# Shaping a nanobody against a Streptomyces bacteriocin

How does a small antibody domain hold a surface that is both aromatic and polar? The target, a bacteriocin from Streptomyces, presents strands bearing tryptophan, tyrosine and histidine among hydroxyl and acidic groups. A binder must cover the rings while finding partners for the polar atoms it buries. All structures and binding effects here are computed, not observed.

Target sequence: MQRKIMMKAAAVLIGAGAVLGSSPAMAKTMDSYATGAHAWSYGSNTSVGLSDTIADGDSVYVNYFRTSSVSDMKTLHNKSGNGTTVYSPAGAAVTKIQACLSLDFQSDSCDSWRS

Starting nanobody (VHH): DVQLQASGGGSVQAGGSLRLSCVASQNISGFTFMGWYRQVPGSQRERVALIVGSIIEYAGSVEGRFTISRDNAKNSIYLQMNNLKPEDSAVYYCRADFKGLYWGQGTQVTVSS

Co-folded model of the target and the binder:
């Protein structure tokens, strides 16, 4: 039994005479950066990793969505401190990620959403 | 601060090989992320490979042809690029996470058909 990594083909406008083919959906790697935080997708976008690179005791997190729950934002926290990495479970493909720094007395500092 | 120095780019015919090196200014055993990215003019940088602990991943376009590795004794991260294609032509960058987020300077790879 082989796990399929194919996504739906990218939308392609096909003109007269164009060669049709379903291109396999290629997993697009995602990286998101905030102060003290780097989130990345891996496992053909089935998982998210999150590095904490800040020394001052603040925690970091990554928000993300999966194809299985497009309106249900997931969050992975790293509270283990500077120089550590945490990982999400594997699951349905992650479609966008947003790294954040948690701040106690002001709005959190977050990247833009990356897809 | 960590300094990253990427080298090893150059021109090669299609089907050829190149080995990129990225030397860090300090011990890499504590790095929480290491990776190689590439960029063609007019496009965003794309990650082609990462190495984090025992996790090694490749972009689908390079899987089976590129190998990322590290040598902690030399504070170095490598990208072995085999069976190069014209579409691999790009500026290649190394990246590391350690008490900060760091990029190396780019090294140009040009593959002629």
């Amino acid at each position: 039994m082989q796990r399929k990594i194919m996504m739906k083909a990218a939308a392609v406008l096909i003109g007269a005479g164009a060669v049709l083919g379903s291109s396999p959906a290629m997993a697009k790697t995602m990286d998101s950066y905030a102060t003290g935080a780097h989130a990345w997708s891996y496992g053909s976008n089935t998982s998210v990793g999150l590095s904490d690179t800040i020394a001052d005791g603040d925690s970091v997190y990554v928000n993300y969505f999966r194809t299985s729950s497009v309106s249900d934002m997931k969050t992975l926290h790293n509270k283990s401190g500077n120089g550590t990495t945490v990982y999400s479970p594997a699951g349905a493909a992650v479609t966008k990620i947003q790294a954040c720094l948690s701040l106690d007395f002001q709005s959190d500092s977050c990247d833009s959403w990356r897809s | 601060d960590v300094q990253l120095q990427a080298s090893g780019g150059g021109s090669v015919q299609a089907g050829g090989s190149l080995r990129l090196s990225c030397v860090a200014s300090q011990n890499i055993s504590g790095f929480t992320f290491m990776g190689w990215y590439r960029q063609v003019p007019g496009s965003q940088r794309e990650r082609v490979a990462l190495i984090v602990g025992s996790i090694i991943e490749y972009a689908g376009s390079v899987e089976g042809r590129f190998t990322i590795s590290r040598d902690n004794a030399k504070n170095s991260i490598y990208l072995q690029m085999n069976n190069l294609k014209p579409e691999d032509s790009a500026v290649y960058y190394c990246r590391a996470d350690f008490k900060g987020l760091y990029w190396g300077q780019g090294t140009q790879v040009t593959v002629s058909s």

Numbering runs sequentially along each chain, not by an antibody scheme. Each mutant is built on, and compared with, the best design so far, called the current lead. Changes always refer to the binder.

## 1. V52I

Val52 in CDR2 packs against the target's Trp40. Can you tell whether V52I damages the interface?

Prediction: Yes, binding likely suffers badly. No reliable bound arrangement emerges. Isoleucine adds only a methylene group, so the space beside Trp40 may already be full. The starting design remains the lead.

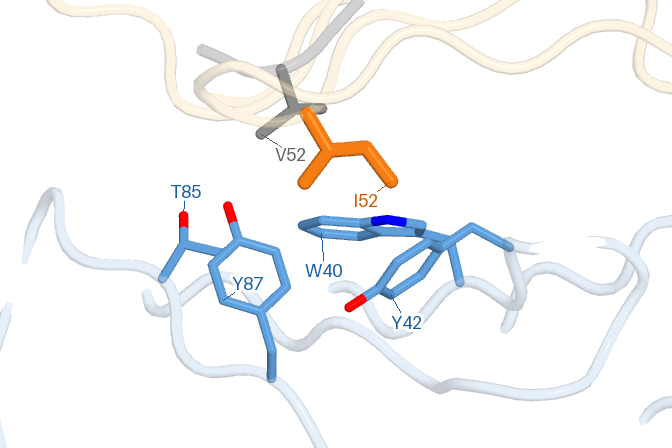
V52I overlaid near target Trp40 and Tyr42, with the old side chain gray, the new one orange and target residues blue. Each close-up shows one of several predicted models, with close polar atoms joined by dashes; the description keeps to bonds found in a majority of the models.

## 2. G100Y

Gly100 in CDR3 only grazes the target's Thr53. Does the binder bind better with G100Y?

Prediction: Yes, better. Tyr100 also just brushes Thr53, so contacts do not explain the gain. Replacing a flexible glycine may steady the loop. This mutant becomes the lead.

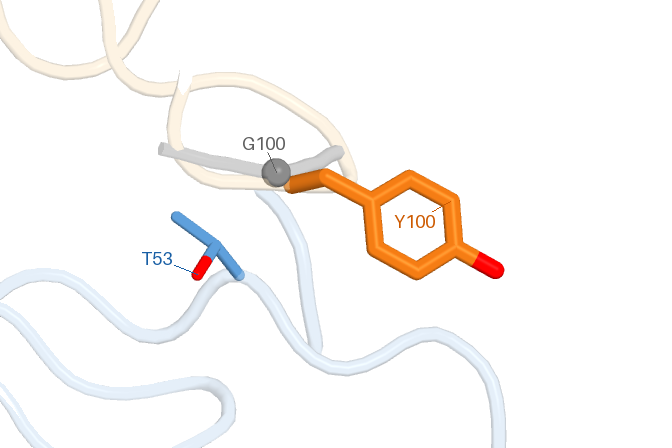
G100Y beside target Thr53.

## 3. E57D

Glu57 in CDR2 rests on the target's Tyr42 and hydrogen-bonds to the backbone of its Gly43. True or false: E57D makes the nanobody a weaker binder.

Prediction: False, it becomes a much stronger one. Asp57 keeps both interactions, and the binder's Arg47 gains packing against target Asp31. The shorter side chain may hold the same carboxylate in place with less freedom to lose. E57D joins G100Y in the lead.

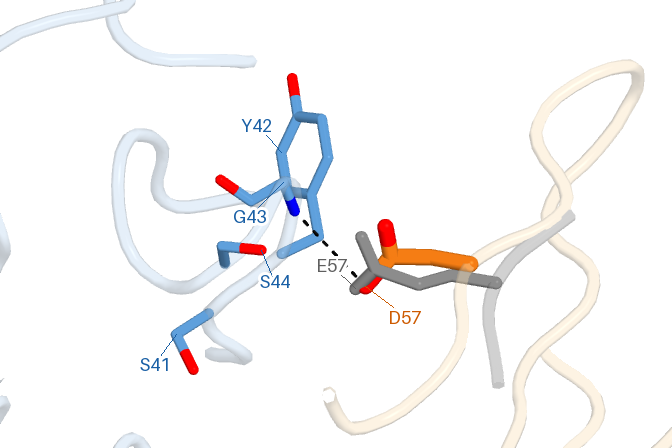
E57D beside target Tyr42 and Gly43.

## 4. D97G

Asp97 in CDR3 hydrogen-bonds to the target's His38 and packs against both that residue and Thr53. What consequence does D97G have for binding?

Prediction: Binding becomes far weaker. The complex can no longer be modelled with confidence. Glycine offers His38 no side-chain partner and may also loosen the loop. Asp97 stays.

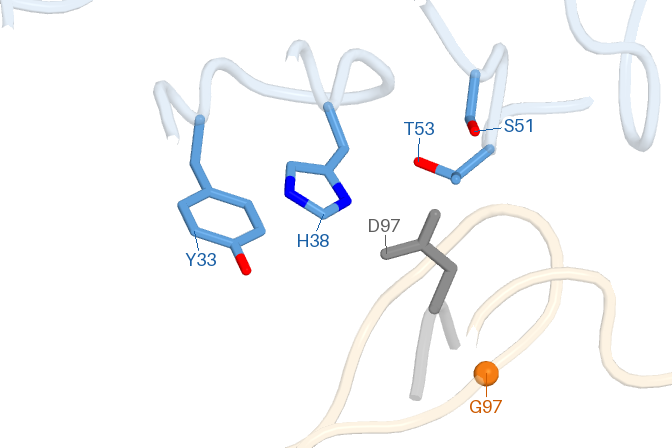
D97G overlaid near target His38 and Thr53.

## 5. D97E

The same Asp97, against target His38 and Thr53, is now lengthened by one carbon. Does D97E damage binding?

Prediction: It doesn't; binding is about the same. Glu97 retains the hydrogen bond and packing with His38 but loses Thr53. This suggests that the carboxylate matters more than its exact reach. With no clear gain, the lead keeps aspartate.

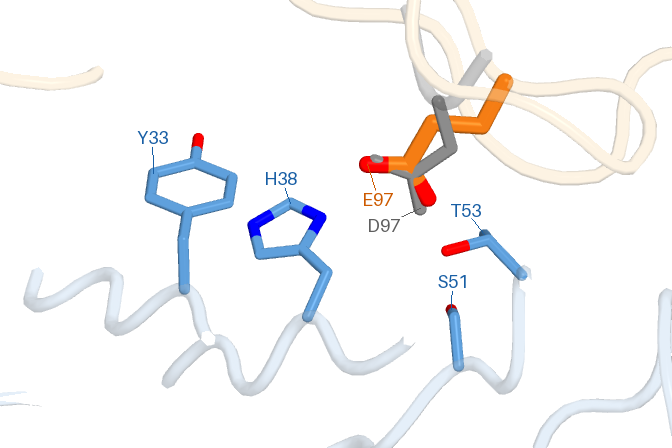
D97E beside target His38 and Thr53.

## 6. F33N

Phe33 in CDR1 lies against the target's His38 and Trp40. What is the effect of F33N on binding?

Prediction: Negative, and strongly so. The mutant finds no dependable placement. A small polar amide probably cannot replace the broad nonpolar face that phenylalanine presents to these rings. The change is dropped.

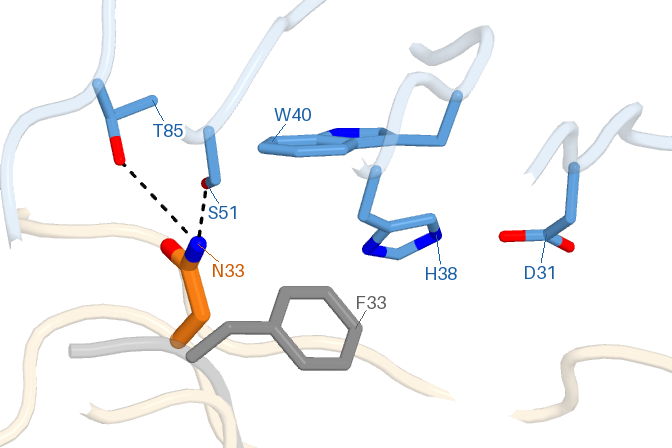
F33N near target His38 and Trp40.

## 7. D97N

Asp97 meets target His38 and Thr53 with a charged side chain, and asparagine is its neutral look-alike. Would you say D97N damages the interface?

Prediction: Yes, binding likely suffers severely. No convincing complex forms in the model. Asparagine can still hydrogen-bond, so its contrast with glutamate points to a need for negative charge, or for two acceptor oxygens, near His38. The lead is unchanged.

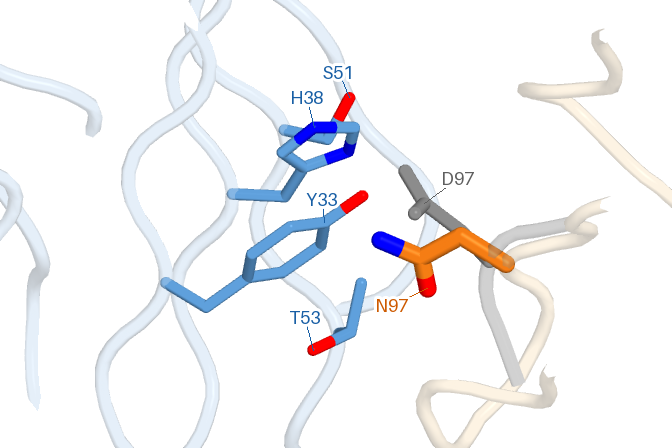
D97N overlaid near target His38 and Ser51.

## 8. F33S

Here serine replaces Phe33, the CDR1 ring touching target His38 and Trp40. Does the binder bind better with F33S?

Prediction: No, much worse. Its position on the target becomes uncertain. Like asparagine, serine is small and polar, and probably leaves the target's rings uncovered. Phe33 is retained.

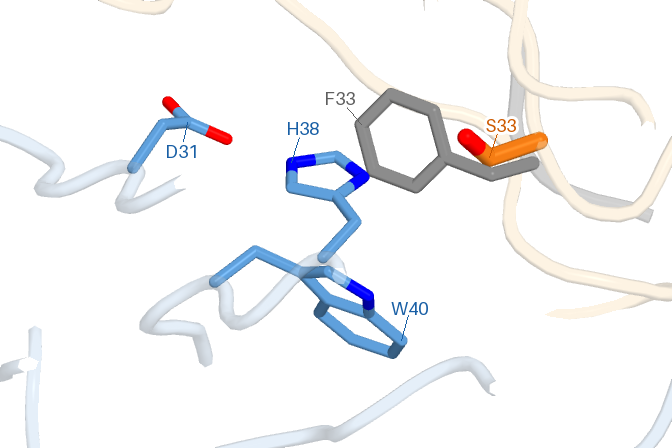
F33S overlaid near target His38 and Trp40.

## 9. L50A

Leu50 in CDR2 also packs against the target's Trp40. True or false: L50A weakens binding.

Prediction: True, binding becomes far weaker. No trustworthy binding geometry remains. Trimming leucine to a methyl group probably opens a gap beside the tryptophan's large indole ring. The lead keeps Leu50.

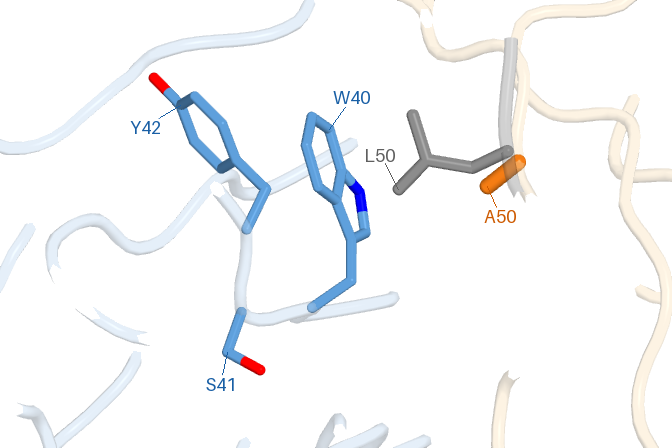
L50A overlaid near target Trp40.

## 10. F33Y and G53K

Phe33 contacts target His38 and Trp40, while the binder's Gly53 in CDR2 has no lasting contact. What consequence do F33Y and G53K together have for binding?

Prediction: Binding becomes much weaker. The model cannot settle on a complex. The added hydroxyl might crowd the interface, or lysine might strain a turn that suits glycine, but this pairing cannot separate the two. Neither change is kept.

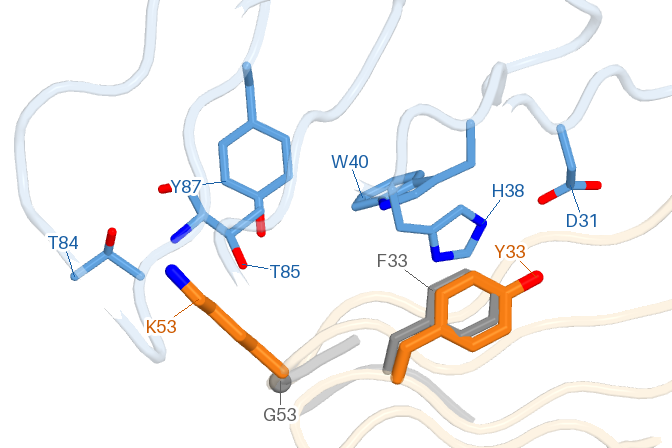
F33Y and G53K overlaid near target His38, Trp40 and Tyr87.

## 11. L101K

In the current lead, Leu101 in CDR3 packs on the target's Tyr33. Assess whether L101K damages binding.

Prediction: It does; binding suffers. Lys101 makes only glancing contact with Tyr33. A flexible chain with a charged tip probably prefers water and covers the ring less well than a branched hydrocarbon. The lead stands.

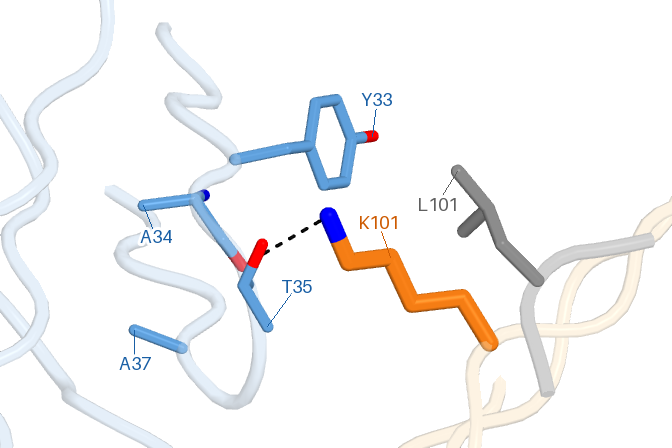
L101K near target Tyr33, with the earlier binder overlaid.

## 12. I55V

Ile55 in CDR2 leans on the target's Tyr42 and Tyr87. What is the effect of I55V on binding?

Prediction: Negative, by a wide margin. The mutant has no well-defined docking position. Valine is only one carbon smaller, but that reach may be needed to span both tyrosines. Ile55 stays.

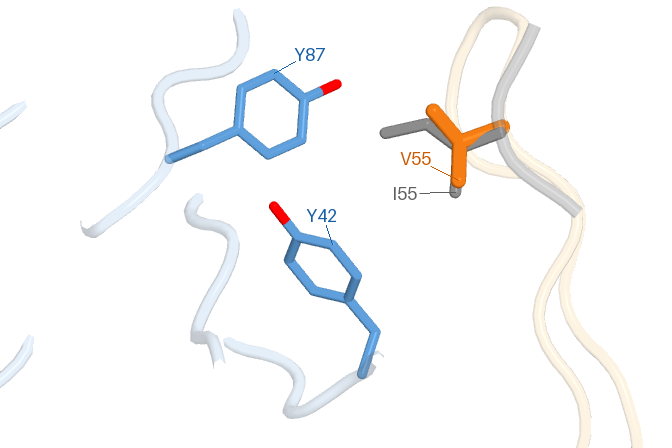
I55V overlaid near target Tyr42 and Tyr87.

## 13. F98M

Phe98 in CDR3 makes only light contact with the target's Thr53. Can you tell whether F98M damages the interface?

Prediction: Yes, binding likely suffers greatly. Met98 has no steady contact, the binder shifts on the target, and its Asp97 stops packing against Thr53. Such small direct losses hardly explain the drop; residue 98 may instead help shape the loop. The change is discarded.

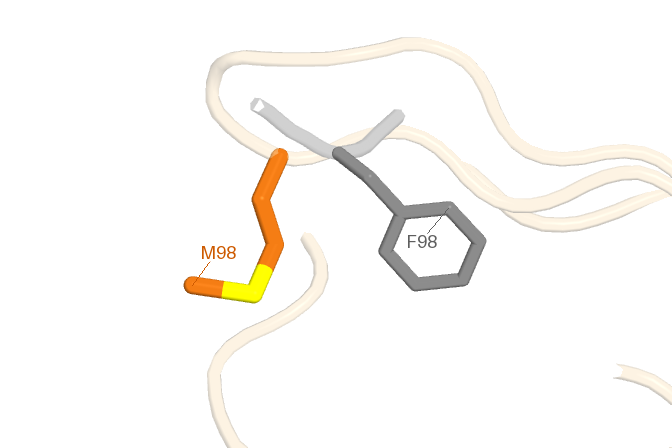
F98M with the earlier binder overlaid and no target residue close enough to draw.

## 14. R95G and L101I

Arg95 and Leu101, both in CDR3, pack against the target's Tyr33 in the current lead. Does the binder bind better with R95G and L101I together?

Prediction: Yes, better. Gly95 makes no steady contact, Ile101 touches both Tyr33 and Thr53, and the binder's framework Trp103 now packs on Tyr33. Removing arginine may make room for nonpolar groups around that ring, though neither change can be credited alone. Both enter the lead, alongside G100Y and E57D.

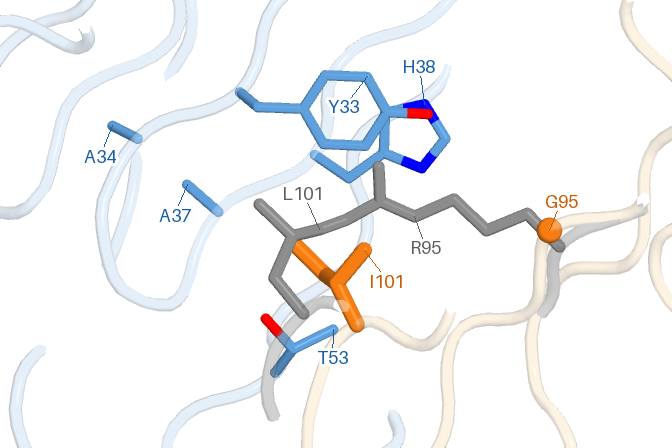
R95G and L101I near target Tyr33 and Thr53, with the earlier binder overlaid.

## 15. D97L

In this lead, Asp97 hydrogen-bonds to target Ser51 as well as His38, and packs against His38 and Thr53. True or false: D97L weakens binding.

Prediction: True, binding becomes much weaker. No credible complex is found. Leucine branches like aspartate but cannot hydrogen-bond through its side chain, which likely leaves His38 and Ser51 without a partner. Asp97 is kept.

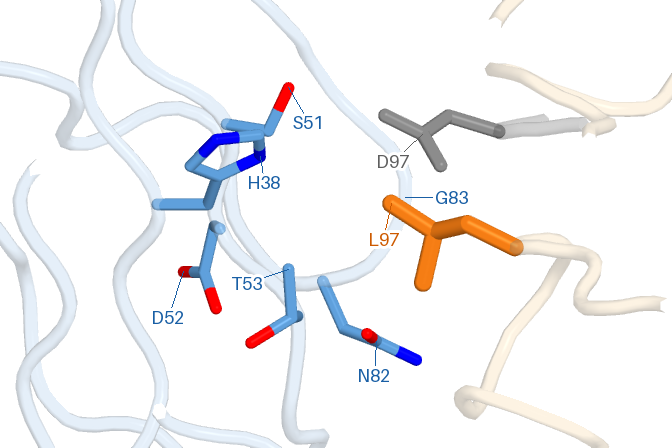
D97L near target His38, Ser51 and Thr53.

## 16. D97N and F98D

Asp97 bonds to target His38 and Ser51, while neighbouring Phe98 skims target Thr53 and Asn82. What consequence does moving the charge along, with D97N and F98D, have for binding?

Prediction: Binding becomes far weaker. The bound arrangement is again unreliable. D97N alone had this effect on an earlier lead, so the role of F98D is unclear, but an acid next door does not appear to compensate. Both changes are dropped.

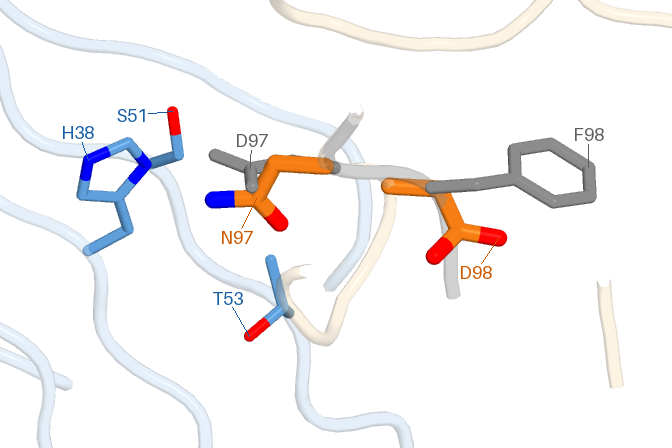
D97N and F98D overlaid near target His38, Ser51 and Thr53.

## 17. F98L

Phe98 sits at the edge of the interface, lightly touching target Thr53 and Asn82. Does F98L damage binding?

Prediction: It doesn't; binding is stable. Leu98 brushes the same residues and target Asp52, so an aromatic ring seems unnecessary. Branched leucine may support the loop better than flexible methionine, although the two were tried on different leads. The lead keeps Phe98.

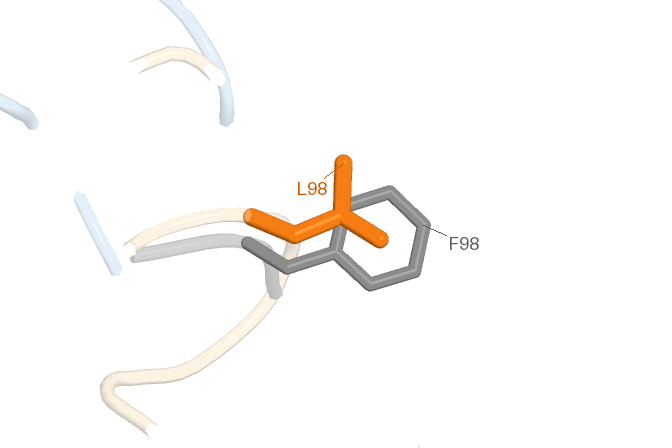
F98L, with no target residue close enough to draw.

## 18. L50P

Leu50 meets target Trp40 from the strand at the base of CDR2. What is the effect of L50P on binding?

Prediction: Negative, sharply so. The binder cannot be placed with any assurance. Like alanine, proline probably falls short of Trp40, and its missing backbone NH may also disturb the strand. The lead is unchanged.

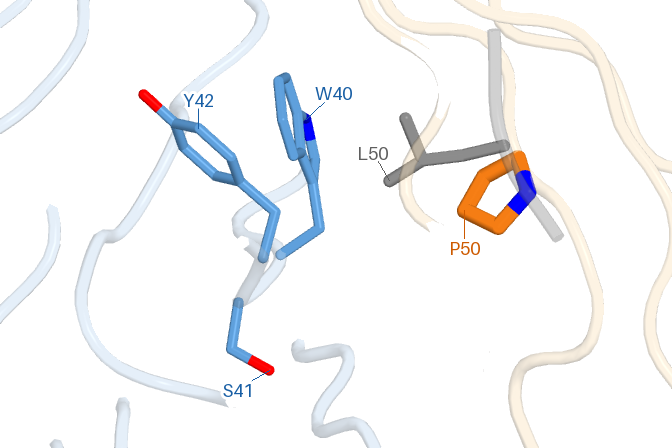
L50P overlaid near target Trp40.

## What this target wants from a binder

The best design is mutant 14, carrying E57D, R95G, G100Y and L101I. It is predicted to bind far better than the starting nanobody, with a confidently modelled interface.

Final sequence: DVQLQASGGGSVQAGGSLRLSCVASQNISGFTFMGWYRQVPGSQRERVALIVGSIIDYAGSVEGRFTISRDNAKNSIYLQMNNLKPEDSAVYYCGADFKYIYWGQGTQVTVSS

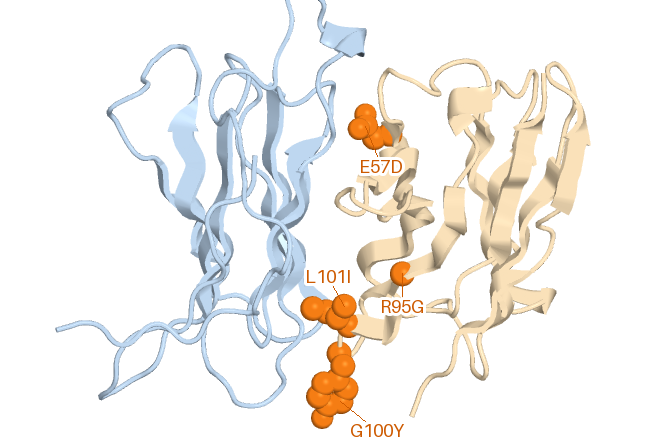
The final complex, with the target pale blue, the binder pale orange and side chains that differ from the start as orange spheres.

The predictions favor closely fitted nonpolar side chains over the target's rings. The binder's Phe33 covers His38 and Trp40, its Leu50 and Val52 also meet Trp40, and its Ile55 spans Tyr42 and Tyr87. Around the target's Tyr33, they favor the binder's Ile101 and Trp103, with Gly95 as part of that combination.

They also favor well-placed carboxylates. Binder position 97 takes aspartate or glutamate facing target His38, while position 57 does better with aspartate against the backbone of target Gly43. In the framework, Tyr37 hydrogen-bonds to target Asp31 and Tyr33, and Arg47 forms a salt bridge with Asp31, though neither was varied. Tyrosine at 100 and phenylalanine or leucine at 98 suit CDR3 despite little direct contact.

The predictions argue against an uncharged residue at 97, small polar residues at 33, lysine at 101, methionine at 98 and shortening Leu50. Even one carbon more at 52, or one fewer at 55, is predicted to cost much of the binding.